# A Minibinder for an ArsR-Type Helix-Turn-Helix Protein

A phenylalanine, set among leucines on a helix, is the landmark of this site on a bacterial HTH ArsR-type domain-containing protein. The candidate partner is a 90-residue helical minibinder. Every structure and outcome here is a computed prediction, untested by experiment.

Target sequence: MRPFKHLPLSEFVLERLFYALSDPVRLEIVRLLAELGEASCGELDGGRAKSTMSHHFRVLRDAGLVQTQTIGTTHMNSLRREDLSNRFPGLLETILSQRE

Starting binder: NNISDDEKRVIKFRLRIVEAFIDFARSAKFDGKEAKSVISHFRTIYDILKRALDDMEDDDDDEVEKLKKRFRKVLKELKKVIKKLEKKLS

In silico complex, binder last:
Amino acid sequence: MRPFKHLPLSEFVLERLFYALSDPVRLEIVRLLAELGEASCGELDGGRAKSTMSHHFRVLRDAGLVQTQTIGTTHMNSLRREDLSNRFPGLLETILSQRE
Amino acid sequence: NNISDDEKRVIKFRLRIVEAFIDFARSAKFDGKEAKSVISHFRTIYDILKRALDDMEDDDDDEVEKLKKRFRKVLKELKKVIKKLEKKLS
Repeated sequence: MRPFKHLPLSEFVLERLFYALSDPVRLEIVRLLAELGEASCGELDGGRAKSTMSHHFRVLRDAGLVQTQTIGTTHMNSLRREDLSNRFPGLLETILSQRE
Repeated sequence: NNISDDEKRVIKFRLRIVEAFIDFARSAKFDGKEAKSVISHFRTIYDILKRALDDMEDDDDDEVEKLKKRFRKVLKELKKVIKKLEKKLS
């Protein structure tokens, strides 16, 4: 079992966040996590294939938006809200307020 | 010249994300390395948006006209933020 790699706060860069958030599926994943707090991939997949969802979560983790923990056999995902707020104050709130 | 409703929605999302990044960059304090990185990123965004605007110039649909106006505003704001950051470096 391989541990998930999460970006150190010092490596958060705006370019990665913009790329990660410029996809409607990834923005919806981020919104759902903001509402749920924590969720498994199955709760977030919207009926999409596992390989497609694995790609999206990798992009989100690599950008520093999502952290993933293994609890037993389940991968639980959450937003790195405090880290994002510390590095980019106000940015996540602005993105989450984008509706329609 | 037939931008679908879903495509318009994605375009609007991406513009809002760019606007959020511009607003953040205006109030944030960057060191010289960070400022160079942000300038480079904003120039890339500028080029992408300029090309998209050029591609839709001949579309006279009312909603597309609103998008074009918003593109022009965002391009202007990107130019201003880039110039401001460049001035801090010199």

Each variant is made from, and compared with, the incumbent, the best design so far. Mutations are always in the binder.

## Glycine for Arg16, isoleucine for Phe21

The first variant puts glycine in place of Arg16 and isoleucine in place of Phe21, both on helix 1. The starting design has no reliable placement on the target, so neither has assignable contacts. Once these mutations are introduced, the predicted interaction weakens. The variant cannot be placed reliably either, leaving no contacts to explain the loss.

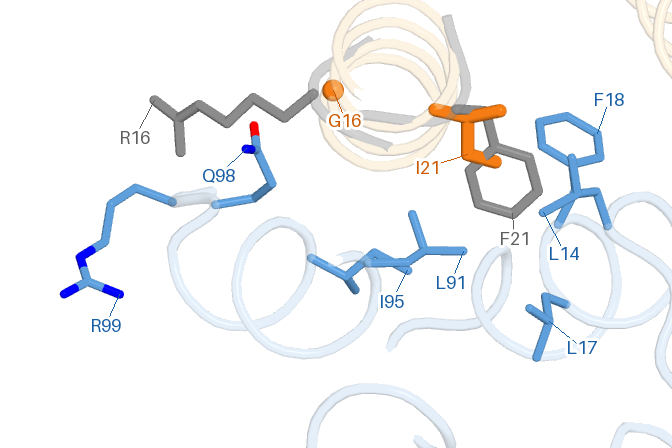
Isoleucine for Phe21 and glycine for Arg16, with old side chains gray, new ones orange, and target residues, including Phe18, Ile95 and Gln98, blue. Here and below, any dashes link polar atoms that lie close in one sampled model; only those that persist from model to model count as bonds in the text.

## Arginine for Lys12, aspartate for Glu34

Arginine goes in place of Lys12 on helix 1 and aspartate in place of Glu34 on helix 2, again with no known prior contacts. Adding these should make modelled binding tighter, and both carry forward. The binder now has a defined position, with Asp34 forming a salt bridge to target Arg87, while Arg12 finds no consistent partner. The shorter acid may hold its charge more precisely, though neither mutation is tested alone.

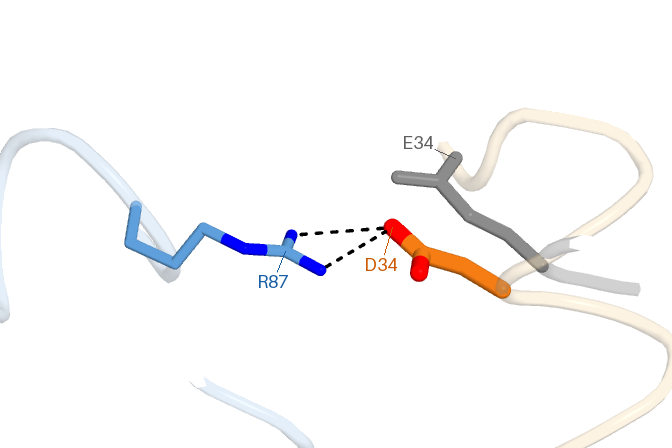
Aspartate for Glu34, with target Arg87.

## Proline for Ile17, asparagine for Asp34

Proline in place of Ile17 alters a helix 1 residue resting on target Phe18, and asparagine in place of Asp34 alters the partner of target Arg87. If tested, this variant is expected to come out far behind the incumbent. No credible complex remains. Proline probably disrupts the helix, and a neutral amide cannot form the salt bridge.

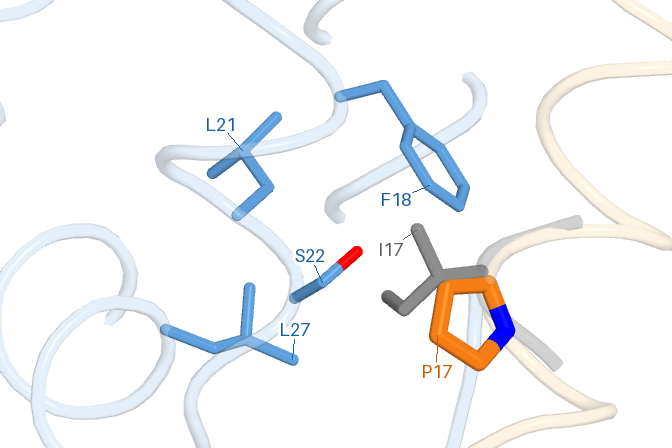
Proline for Ile17, overlaid on the earlier pose, with target Phe18, Leu21, Ser22 and Leu27.

## Alanine for Arg16, threonine for Phe71

Alanine goes in place of Arg16, which pairs with target Glu100 and hydrogen-bonds to the backbone of target Arg99. Threonine goes in place of Phe71, on helix 3 and without lasting target contact. Think of the pair as a predicted downgrade to binding.

Ala16 only grazes target Gln98. Binder Phe24 gains target Pro89, but binder Phe21 and His41 lose target Leu21 and Phe18, respectively. The arginine's lost bonds may matter, or removing a large aromatic may loosen the binder's fold.

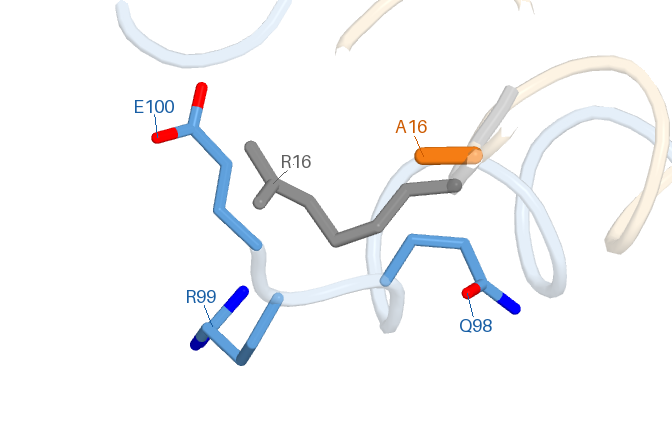
Alanine for Arg16, with target Gln98, Arg99 and Glu100.

## Leucine for Phe30, glutamate for Asp34

Leucine in place of Phe30 changes a loop residue that brushes target Leu14 and Phe88, while glutamate in place of Asp34 lengthens the acid facing target Arg87. This variant is predicted to be a weaker binder than the incumbent. Its placement is uncertain, as in the earlier designs carrying Glu34, suggesting that length matters here as well as charge.

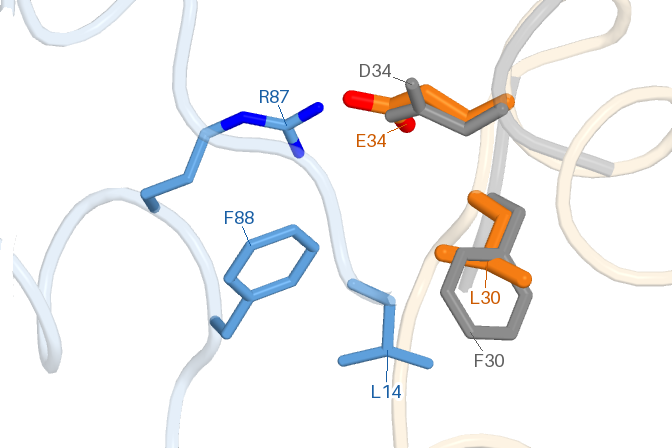
Glutamate for Asp34 and leucine for Phe30, overlaid on the earlier pose, with target Leu14, Arg87 and Phe88.

## Tyrosine for Phe13, valine for Phe30

Tyrosine goes in place of Phe13, a helix 1 ring lying against target Ser22, Asp23, Pro24 and Leu27, and valine in place of the lightly engaged Phe30. If these go ahead, the incumbent is expected to remain the better binder. The variant has no dependable binding position. The added hydroxyl may fit poorly, or the branched valine may strain the loop.

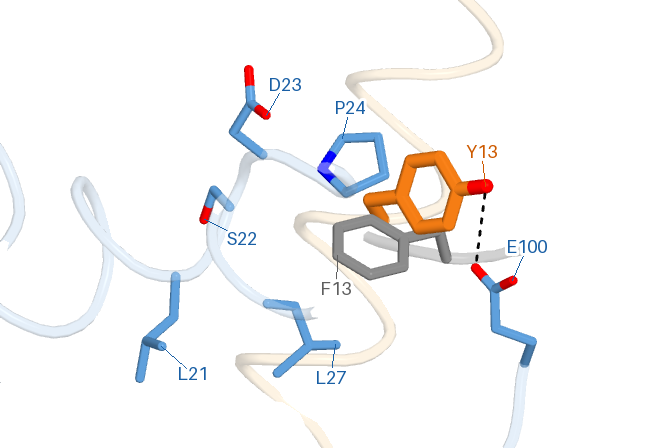
Tyrosine for Phe13, with target Ser22, Asp23, Pro24 and Leu27.

## Glutamate for Arg16, glutamine for Asp23

On helix 1, glutamate in place of Arg16 reverses the charge facing target Glu100, and glutamine in place of Asp23 neutralizes a residue skimming target Thr94. Once both are introduced, the computed interaction weakens. The complex becomes ill-defined, plausibly because Glu16 repels the target's acidic chain end.

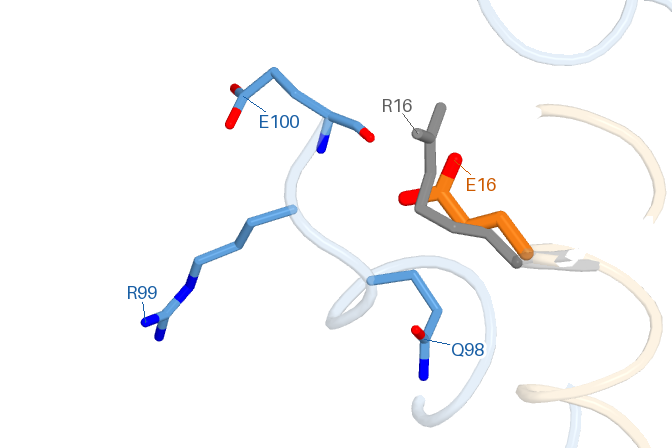
Glutamate for Arg16, with target Gln98, Arg99 and Glu100.

## Leucine for Phe21 and Phe30

Leucine goes in place of Phe21, which nestles among target Leu14, Leu17, Phe18, Leu21, Leu91 and Ile95, and in place of Phe30 at the interface's edge. Adding these should tighten predicted binding, and the variant becomes the incumbent.

Binder Leu21 touches only target Phe18 and Ile95, and Leu30 grazes target Leu14. Nearby packing shifts: target Phe18 trades binder Ile17 and Val18 for Phe24, and binder Lys33 approaches target Arg87. A smaller side chain at 21 may let the surfaces settle together, although the earlier isoleucine variant warns that size alone guarantees nothing.

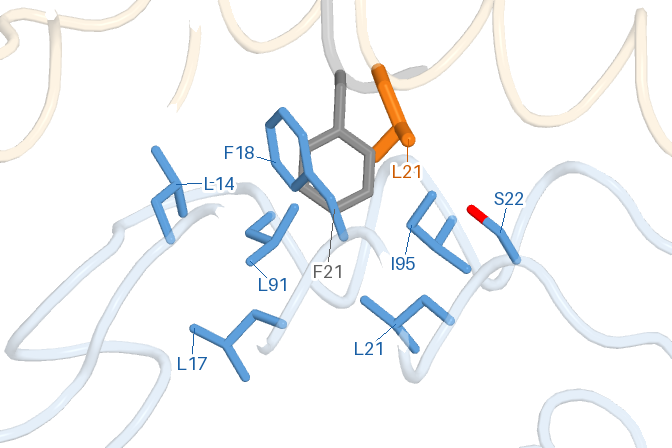
Leucine for Phe21, with target residues including Phe18, Leu91 and Ile95.

## Tyrosine for Phe13, alanine for Lys33

Tyrosine goes in place of Phe13, now against target Asp23, Pro24 and Leu27, and alanine in place of Lys33, a helix 2 positive charge near target Arg87. If tested, the pair is predicted to fall far behind the incumbent. The binder loses its defined position. Removing a repulsion ought to help, so suspicion falls on tyrosine, common to two losing variants, whose hydroxyl may be costly to bury.

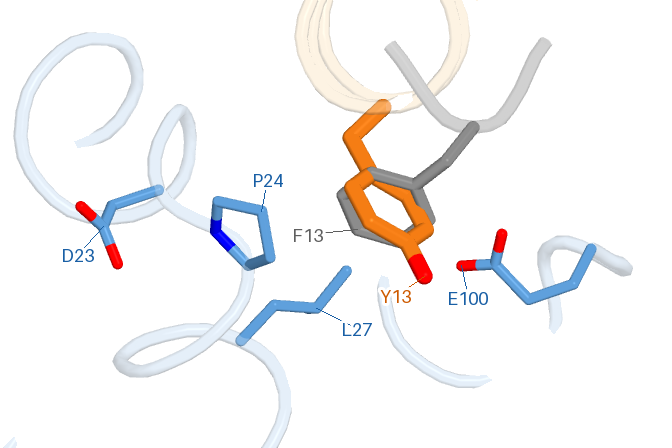
Tyrosine for Phe13, with target Asp23, Pro24, Leu27 and Glu100.

## Glycine for Arg16, alanine for His41

Glycine goes in place of Arg16, currently touching target Gln98 and Glu100, and alanine in place of His41, which meets target Glu15 and Phe18 from helix 2. Think of this as a downgrade in modelled binding. Ala41 keeps both partners, but Gly16 scarcely reaches target Gln98, and binder Phe24 and Asp34 slip off target Phe18 and Phe88, respectively. Glycine's flexibility may destabilize helix 1.

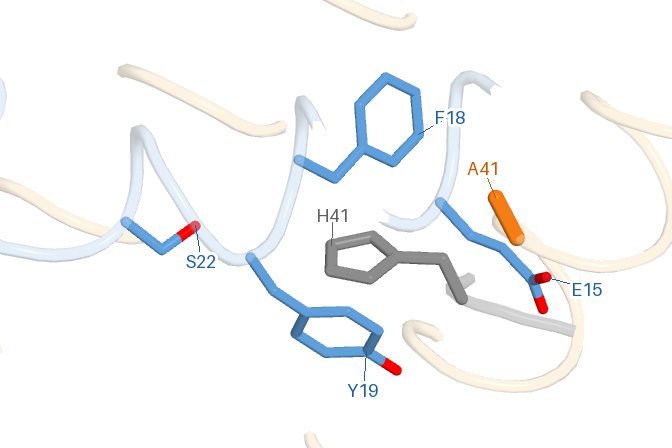
Alanine for His41, with target Glu15, Phe18, Tyr19 and Ser22.

## Lysine for Asp23 and Thr44

Lysine goes in place of Asp23 on helix 1 and of Thr44 on helix 2, neither of which consistently reaches the target. If these go ahead, the incumbent is predicted to be outperformed, so both are kept. Lys23 lies against target Thr94, and Lys44 forms a salt bridge with target Glu15. The long side chains apparently span gaps that the shorter ones leave open.

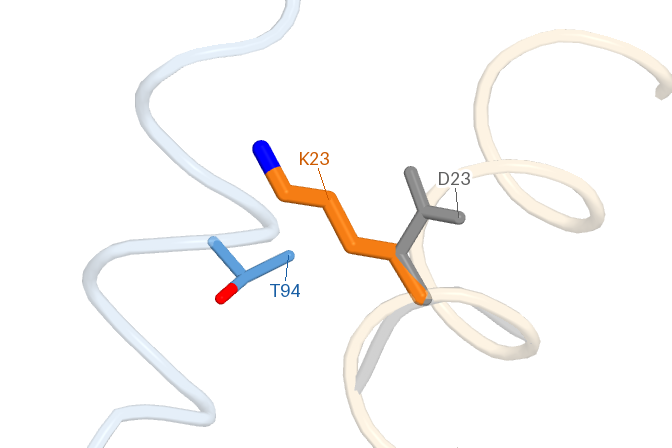
Lysine for Asp23, with target Thr94.

## Histidine for Ser40, valine for His41

On helix 2, histidine goes in place of Ser40, which hydrogen-bonds to target Glu15, and valine in place of His41, against target Glu15 and Phe18. Once they are introduced, the modelled interaction weakens. Both positions retain their partners, but binder Ser37 loses its hydrogen bond to the backbone of target Leu14, and binder Val38 loses contact with that leucine. Added bulk or branching may nudge the helix away.

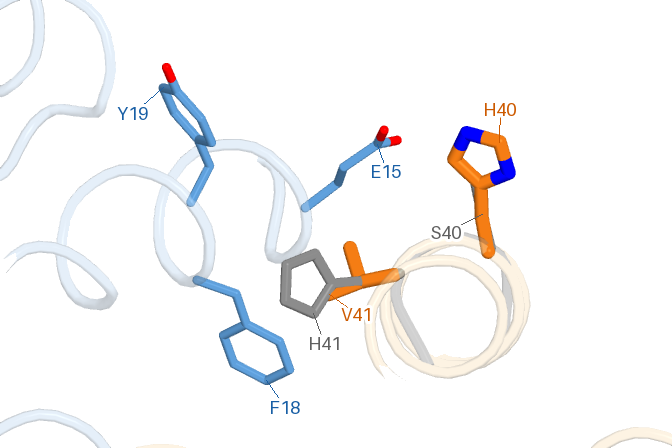
Valine for His41 and histidine for Ser40, with target Glu15, Phe18 and Tyr19.

## Asparagine for Ala20, tyrosine for Leu21

On helix 1, asparagine goes in place of Ala20, beside target Gln98, and tyrosine in place of Leu21, against target Phe18 and Ile95. Adding these should leave predicted binding about the same, and the incumbent stays. The binder sits differently: Asn20 hydrogen-bonds to target Gln98, while Tyr21 lies along target Pro89, Gly90 and Leu91, bonding to the proline's backbone. New polar contacts seem to offset the packing given up.

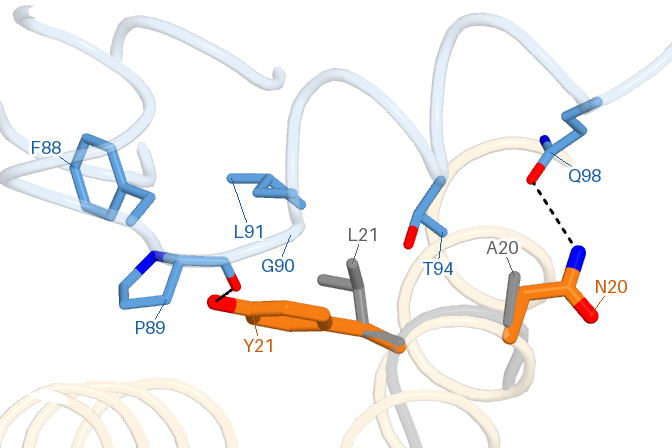
Tyrosine for Leu21 and asparagine for Ala20, with the old binder overlaid on the new pose, beside target Pro89, Gly90, Leu91 and Gln98.

## Methionine for Lys23, lysine for Phe42

Methionine goes in place of Lys23, against target Thr94, and lysine in place of Phe42, which meets target Phe18 from helix 2. If tested, this variant is expected to trail the incumbent by a wide margin. No convincing complex forms. A charge in the hydrophobic centre is the likelier cause, though methionine may contribute.

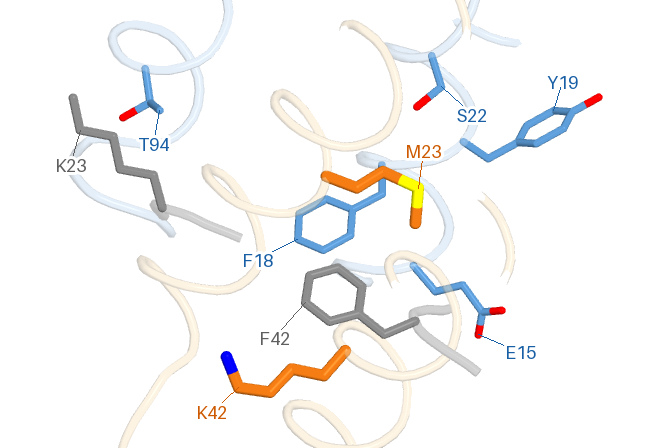
Methionine for Lys23 and lysine for Phe42, overlaid on the earlier pose, with target residues including Phe18 and Thr94.

## Alanine for Arg16, histidine for Ile45

Alanine goes in place of Arg16, again bonded to target Arg99 and Glu100, and histidine in place of Ile45, a helix 2 residue without a regular target partner. Think of these as a predicted upgrade to binding; both carry forward.

Ala16 makes a backbone hydrogen bond with target Gln98 and touches Glu100, while binder Ile17 gains target Leu21 and Ile95. His45 stays unengaged, and binder Ser37 loses its hydrogen bonds to the target backbone. Alanine may let helix 1 approach more closely. Since it fares worse alongside Thr71 in an earlier design, any benefit appears to depend on context.

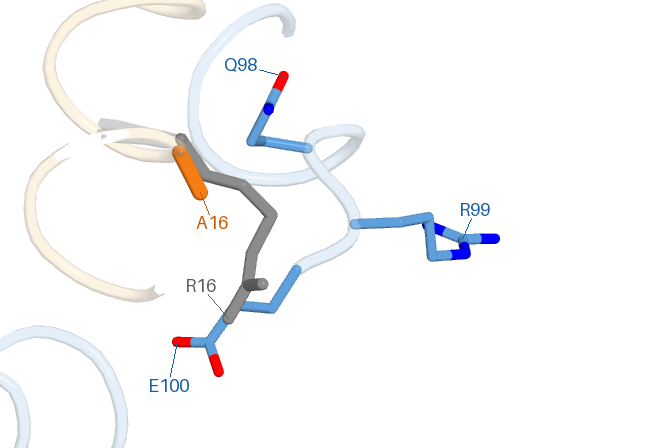
Alanine for Arg16, with target Gln98, Arg99 and Glu100.

## Arginine for Ser40, serine for His41

Arginine goes in place of Ser40, hydrogen-bonded to target Glu15, and serine in place of His41, against target Phe18. This variant is predicted to be a stronger binder than the incumbent, and replaces it. Arg40 forms a salt bridge with target Glu15, Ser41 fits against target Glu15 and Phe18, and binder Ser37 regains its bonds to the backbone of target Leu14 and Glu15. A long cation beside a small residue probably complements the acid without crowding.

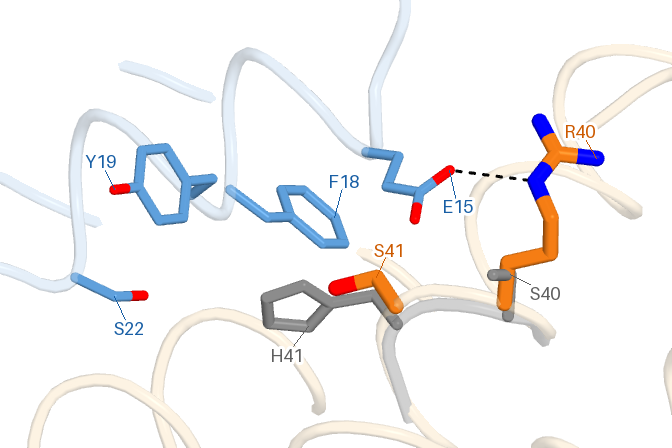
Serine for His41 and arginine for Ser40, with target Glu15, Phe18, Tyr19 and Ser22.

## What the target wants

This last variant is the best overall, with a confidently modelled interface and far better predicted binding than the start.

Final binder: NNISDDEKRVIRFRLAIVEALIKFARSAKLDGKDAKSVIRSFRKHYDILKRALDDMEDDDDDEVEKLKKRFRKVLKELKKVIKKLEKKLS

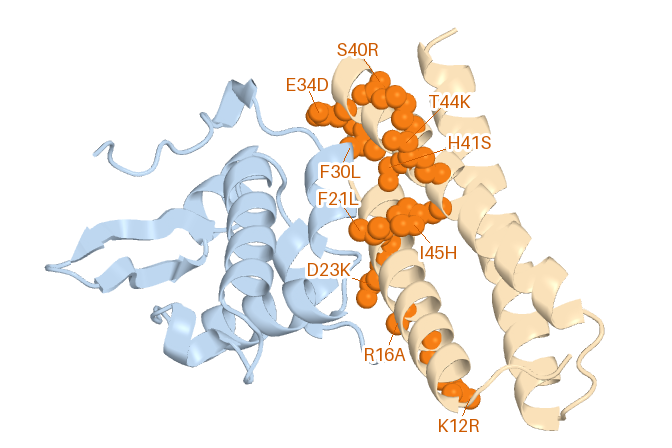
The final complex, with the target pale blue, the binder pale orange, and side chains that differ from the start as orange spheres.

The predictions favor a hydrophobic centre, with binder Leu21, Phe24, Val38 and Phe42 surrounding target Phe18, and binder Ile17 and Ala20 covering target Ile95. They prefer phenylalanine at binder position 13, against target Pro24 and Leu27, and accommodate small residues at 16 and 41 in suitable company.

At the rim they favor complementary charges of suitable reach: a short acid at 34 for target Arg87, and long cations at 40 and 44 for target Glu15. Binder Ser37 bonds to the target backbone, and Lys23 extends to target Thr94.

Because the mutations come in pairs, each caution is an inference. The predictions discourage proline or glycine in helix 1, tyrosine at 13, an acid at 16, a longer or neutral residue at 34, histidine at 40 with valine at 41, and lysine at 42.